Q: The target is a TetR family transcriptional regulator C-terminal domain-containing protein from Paenibacillus.

Target sequence: MKKLIMETLPDTDEKRAESEVWMAFTAQALTDPSLKELAHKVYGHLRYMFEHVITQLSSLGYMSGDLDIEIEIQRLYALVDGLVLHAVLNPESYPASRLEAVIDYHLRSLCPNSPDSLAK

Starting nanobody, numbered sequentially: QVQLQESGGGLVQAGGSLRLSCAASGSISSFSGMDWDRQAPGKQRELVATIFSDGGTGYADSVKGRFTISRDNAKNTVYLQMNSLKPEDTAVYYCNAIKFRGLYSPIIYWGQGTQVTVSS

A: All structures and changes in binding here are computed, not measured.

Q: The first mutant changes the binder's G to T at position 56, F to L at 100 and L to A at 103. G56 in CDR2 grazes target H52. In CDR3, F100 rests against target V42, H45 and L46, while L103 contacts target T8, V80 and V84 and shares a backbone hydrogen bond with T8. Which direction does binding move?

A: Downward, by prediction, so the starting design remains the baseline. No reliable pose emerges. Shrinking two hydrophobic side chains may cost packing, but the mutations cannot be judged separately.

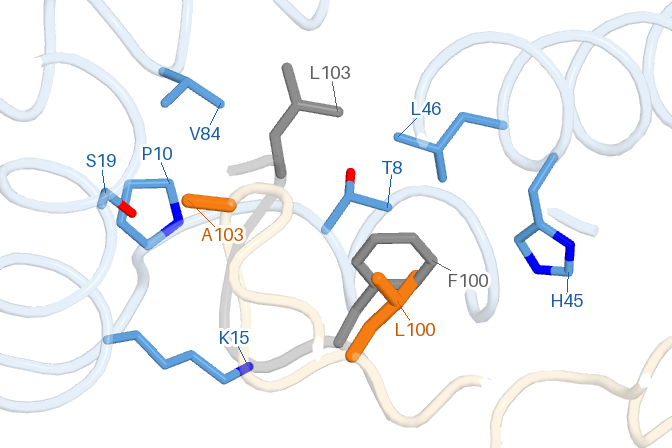
L to A at 103 and F to L at 100 near target T8, H45, L46 and V84, with old side chains gray, new ones orange and target residues blue. In every panel, a dashed line is a polar contact in that particular model; the text goes by what most predictions agree on, which may be fewer bonds.

Q: Next come Y to F at position 104 and S to I at 105, in CDR3. Y104 contacts target W22 and V84 and hydrogen-bonds to D81, and S105 lies against target E18. What is the impact on binding strength?

A: Predicted strength is essentially unaffected, and the baseline stays. F104 retains only target W22, while I105 reaches W22, F25 and L38. Binder T50 loses target H45 and Y48, and binder L103 stops packing against target T8. The new hydrophobic contacts may offset these losses.

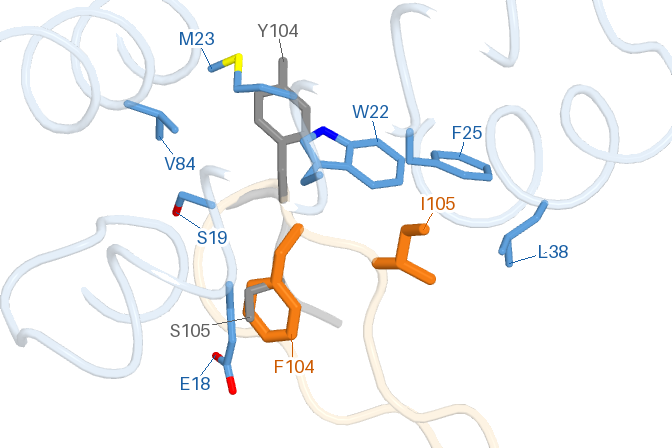
Y to F at 104 and S to I at 105, near target E18, W22, F25 and L38.

Q: Take G to Q at position 56, F to L at 100 and G to V at 102. G56 skims target H52, F100 contacts target V42, H45 and L46, and G102 brushes target E7, T8, L9, K15 and S19. Keep, cut, or indifferent?

A: Cut; predicted binding worsens. The mutant cannot be placed with confidence. Replacing two glycines might crowd or stiffen the loops, though that is conjecture.

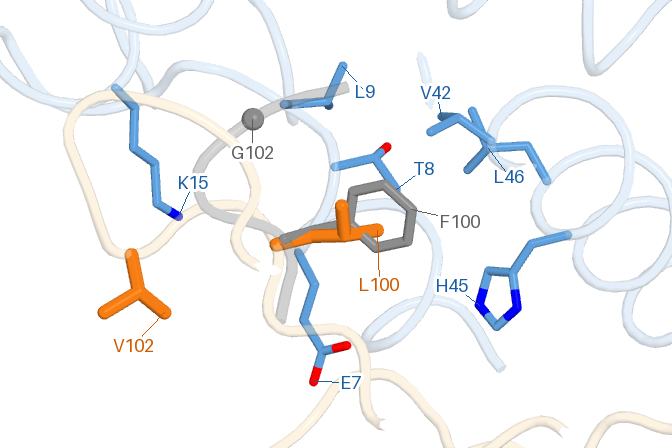
G to V at 102 and F to L at 100, overlaid on the baseline pose near target T8, K15, H45 and L46.

Q: In CDR3, I98 leans on target H45, which F100 contacts along with V42 and L46. Changing I to V at position 98 and F to L at 100 would impair recognition. True?

A: Not true; recognition is predicted to improve, and this becomes the baseline. V98 keeps target H45 and L100 keeps target L46. Binder S32 gains a hydrogen bond to target H45, binder R45 a salt bridge to target E37, and binder I108 contact with target K41, though binder T50 loses its contacts. The smaller pair may let the nanobody settle differently. Leucine at 100 is evidently tolerable, despite appearing in two weaker-ranked mutants.

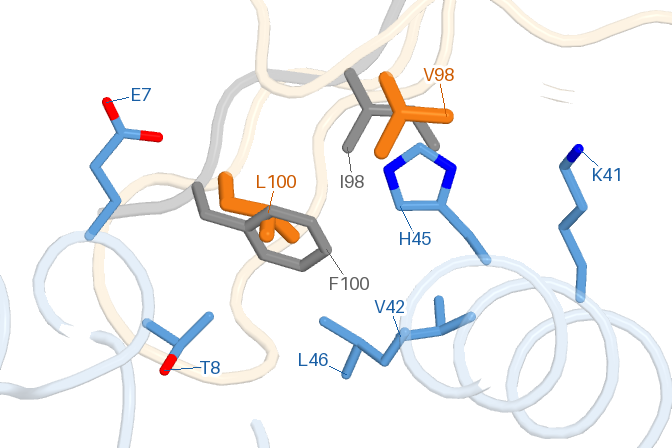
F to L at 100 and I to V at 98, near target K41, V42, H45 and L46.

Q: Now F to E at position 52, S to Y at 105 and P to L at 106. F52 in CDR2 sits among target L4, H45, Y48, M49 and H52. S105 meets target E18, and P106 meets target W22 and V42. Weaker than the baseline, or stronger?

A: Much weaker, the prediction says, with no dependable pose. Putting a charge into a largely hydrophobic patch is a plausible cause, but the CDR3 mutations could also contribute.

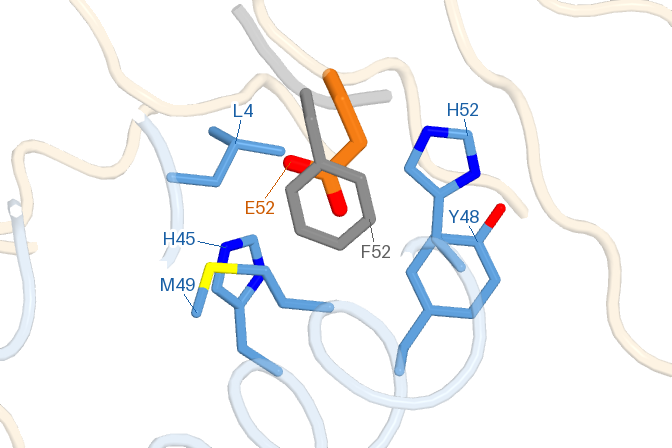
F to E at 52 among target L4, H45, Y48, M49 and H52.

Q: Consider Y to S at position 59 and L to P at 103. The backbone of Y59, in CDR2, hydrogen-bonds to target Y48. L103 has its backbone bond to target T8 and contacts with T8, V80 and V84. The binding consequence?

A: None, as modelled, so neither is adopted. S59 keeps the backbone bond, which needs no particular side chain. P103 loses the bond to target T8 but gains one to S19 and lies against T8, L9, P10, K15, S19 and V84, perhaps an even trade.

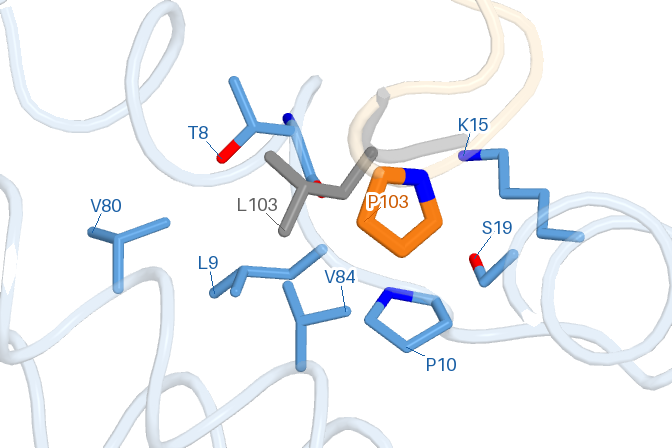
L to P at 103 near target T8, P10, S19 and V84.

Q: Suppose Y to S at position 59 and L to P at 103 come with I to Q at 107. Y59 and L103 start from those same contacts, and I107 in CDR3 has no steady partner. Which way does binding move?

A: Upward, by prediction, and all three enter the baseline. S59 now only grazes target Y48, and P103 target E18. Binder I108 gains target L38, while binder R101 loses its salt bridge to target E14 and binder Y104 leaves target W22. Position 107 is the sole difference from the previous mutant, so glutamine seems to help in this combination. It makes no steady contact either, leaving the gain unexplained.

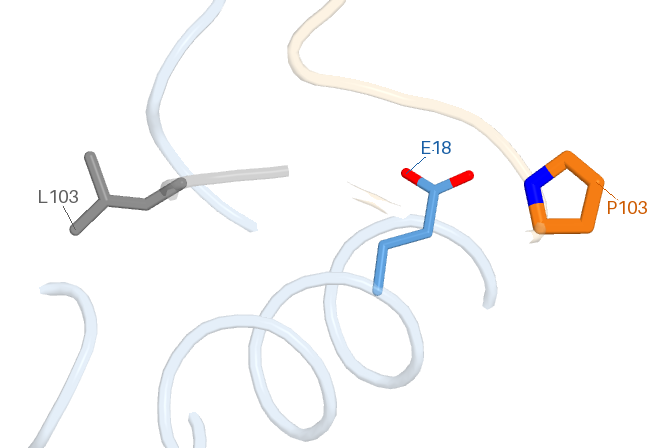
L to P at 103 near target E18, with the old binder overlaid on the new pose.

Q: Next are R to E at position 101 and G to K at 102. R101 lies against target K15 despite their like charges, and the G102 backbone hydrogen-bonds to target E18. How is binding strength affected?

A: Predicted strength decreases sharply. E101 only skims target E7 and K15, while K102 rests against target E14 and E18 without the backbone bond. The new charges look complementary, but losing glycine's flexibility or arginine's reach may matter more.

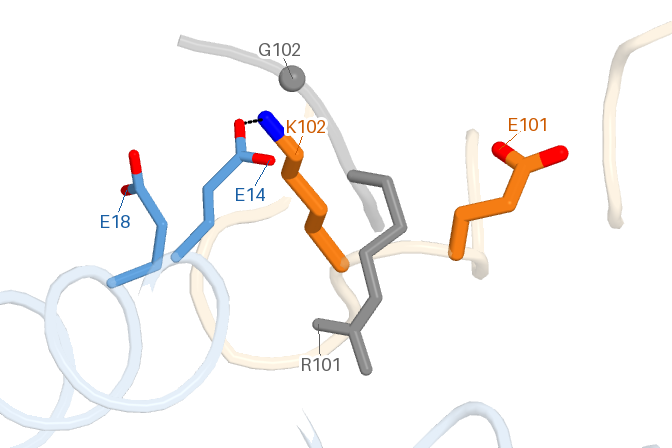
R to E at 101 and G to K at 102 near target E14 and E18, with the old binder overlaid on the new pose.

Q: Give me a call on S to N at position 32 and V to I at 98. S32 in CDR1 hydrogen-bonds to target H45, and both residues lean on it. Keep, cut, or indifferent?

A: Indifferent; predicted binding is flat, and the baseline stands. N32 merely brushes target E7 and H45, while I98 contacts target K41 and H45. Binder T50 regains target H45 and Y48, and binder S53 bonds to target E7, but binder D54 loses its bond to target H52. Gains and losses appear to cancel.

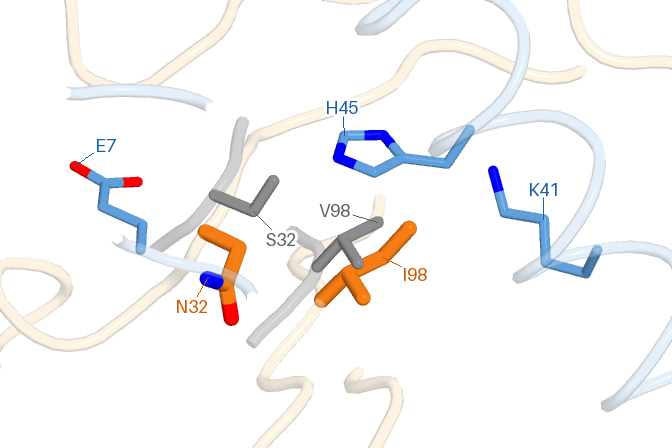
V to I at 98 and S to N at 32, near target E7, K41 and H45.

Q: D35 in CDR1 forms a salt bridge with target K41 and a hydrogen bond with H45, and G102 bonds to target E18. Changing D to L at position 35 and G to L at 102 would impair recognition. True?

A: True, predicted recognition is severely impaired, and the pose is uncertain. Leucine cannot supply aspartate's polar interactions, a likely cost, although bulk at 102 may also hurt.

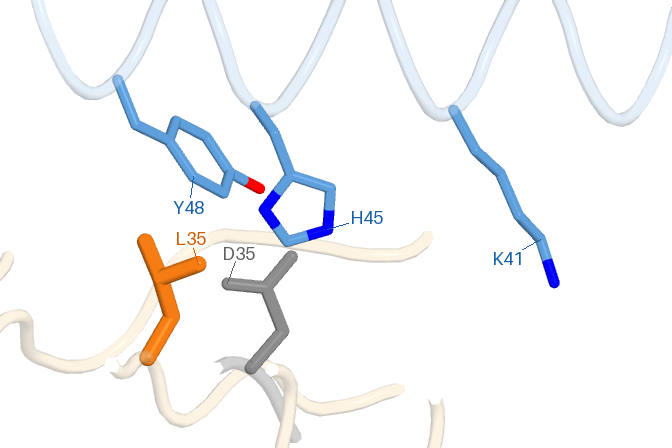
D to L at 35 near target K41, H45 and Y48.

Q: What about F to M at position 52 and D to V at 54? F52 occupies the patch around target Y48 and M49, while D54 touches target L4 and hydrogen-bonds to target H52. Weaker or stronger?

A: Far weaker in the prediction, with no trustworthy pose. Methionine is hydrophobic but may be a poor substitute for a flat ring, and valine's side chain cannot hydrogen-bond. Either could be responsible.

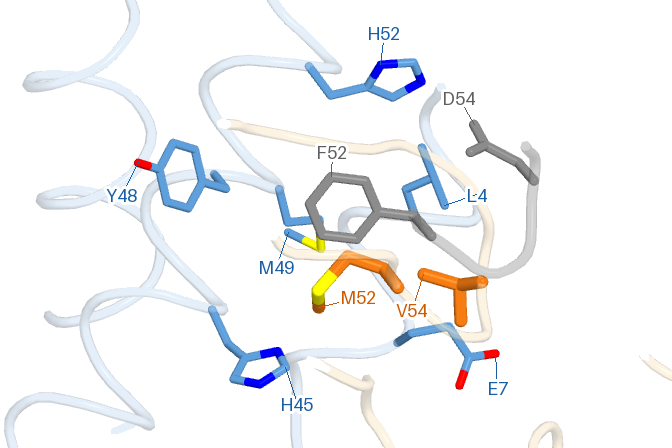
F to M at 52 and D to V at 54, near target L4, Y48, M49 and H52.

Q: Now D to P at position 35, T to P at 57 and P to I at 106. D35 holds target K41 and H45, T57 in CDR2 grazes target H52, and P106 contacts target W22 and V42. A verdict on the consequence?

A: Decline, and a steep one as computed. No clear binding mode appears. Besides removing the aspartate, adding two prolines and taking away another could distort the backbone.

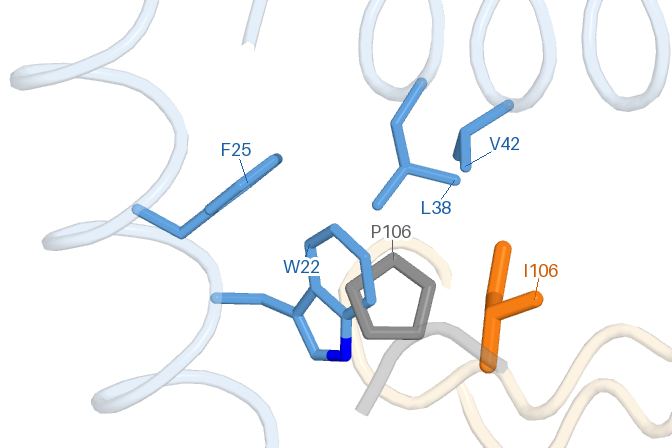
P to I at 106 near target W22, F25, L38 and V42.

Q: Take F to G at position 52 and V to N at 98. Both old residues contact target H45, and F52 also meets target L4, Y48, M49 and H52. Where does binding go?

A: Far downward, by prediction. There is no reliable pose to inspect, but both mutations remove hydrophobic surface around target H45, which probably matters.

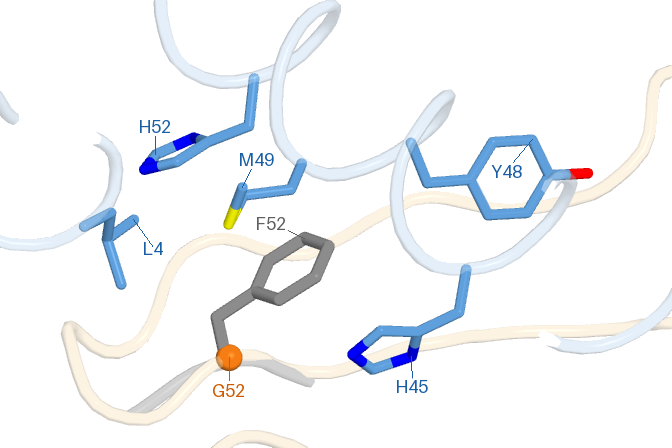
F to G at 52, overlaid on the baseline pose near target L4, H45, Y48, M49 and H52.

Q: Identify the impact of D to T at position 35 and S to Y at 59. D35 engages target K41 and H45, while S59 lightly touches target Y48.

A: Predicted binding strength decreases. T35 hydrogen-bonds to target K41, but the salt bridge and the H45 contacts vanish, and Y59 still only grazes target Y48. Contacts shift elsewhere, including a restored bridge from binder R101 to target E14. Losing the charge at 35 seems the likelier cause.

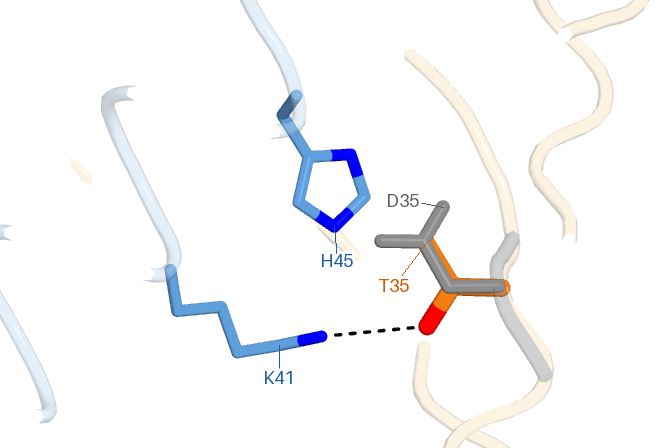
D to T at 35 near target K41 and H45.

Q: Consider Y to F at position 104 and S to G at 105. In this baseline Y104 has no steady target contact, and S105 brushes target E18 and V21. Keep, cut, or indifferent?

A: Keep; predicted binding improves, and both join the baseline. F104 and G105 only skim target V21, but binder S53 gains a hydrogen bond to target E7 and binder L100 gains contact with target H45. The benefit may be indirect, through a change in loop shape.

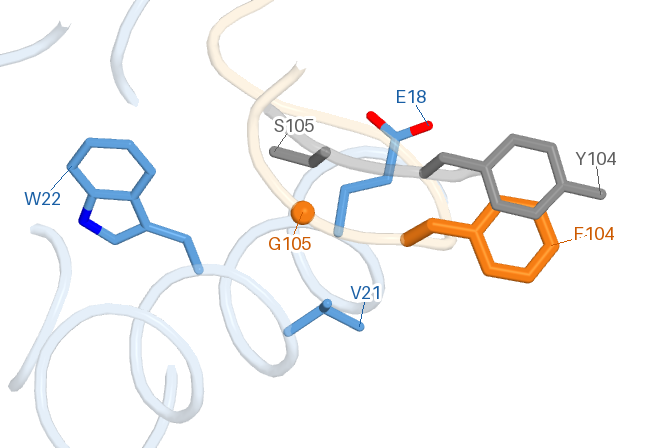
S to G at 105 and Y to F at 104, near target E18, V21 and W22.

Q: D35 bonds to target K41 and H45, T50 in CDR2 grazes target H45 and Y48, and G102 now brushes target E18 and V21. Changing D to N at position 35, T to S at 50 and G to P at 102 would impair recognition. True?

A: True, recognition is predicted to suffer greatly. N35 keeps the bond to target H45 but loses the K41 salt bridge. S50 rests against target Y48, and P102 skims target E18. Binder L100 loses target H45, and binder R101 trades packing against target W22 for T8. Both the missing charge and a stiffer loop could contribute.

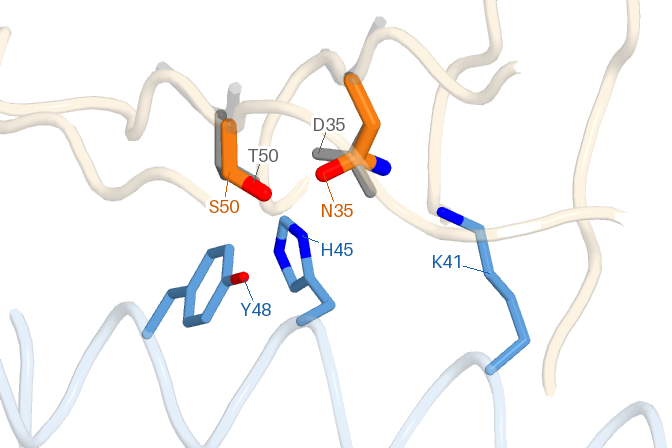
D to N at 35 and T to S at 50, near target K41, H45 and Y48.

Q: Which design is best overall?

A: The current baseline, carrying S59, V98, L100, P103, F104, G105 and Q107. It is predicted to bind far better than the start, with a confidently modelled interface.

Final sequence: QVQLQESGGGLVQAGGSLRLSCAASGSISSFSGMDWDRQAPGKQRELVATIFSDGGTGSADSVKGRFTISRDNAKNTVYLQMNSLKPEDTAVYYCNAVKLRGPFGPQIYWGQGTQVTVSS

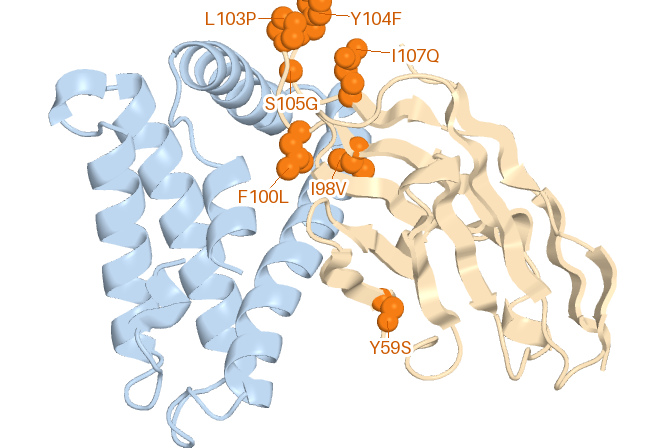
The final complex, with the target pale blue, the binder pale orange and side chains that differ from the start as orange spheres.

Q: What does this target want from a binder?

A: The predictions favor acidic and polar partners for target K41 and H45. Binder D35 engages both, supported by binder D37 and N96 at the lysine and S32 at the histidine. Framework R45 and K64 add salt bridges to target E37 and E51.

They also favor hydrophobic cover for the target's helices: an aromatic F52 against target L4, H45, Y48, M49 and H52, modest aliphatic residues at 98 and 100 near target H45 and L46, and P106 against target W22, F25, L38 and V42. Binder positions 103 to 105 are more permissive, and extra contact there does not necessarily help.

The predictions argue against removing the charge at binder position 35, the ring at 52, the glycine at 102 or the proline at 106. Every mutant that does so fares worse, though always alongside other mutations, so each warning remains an inference.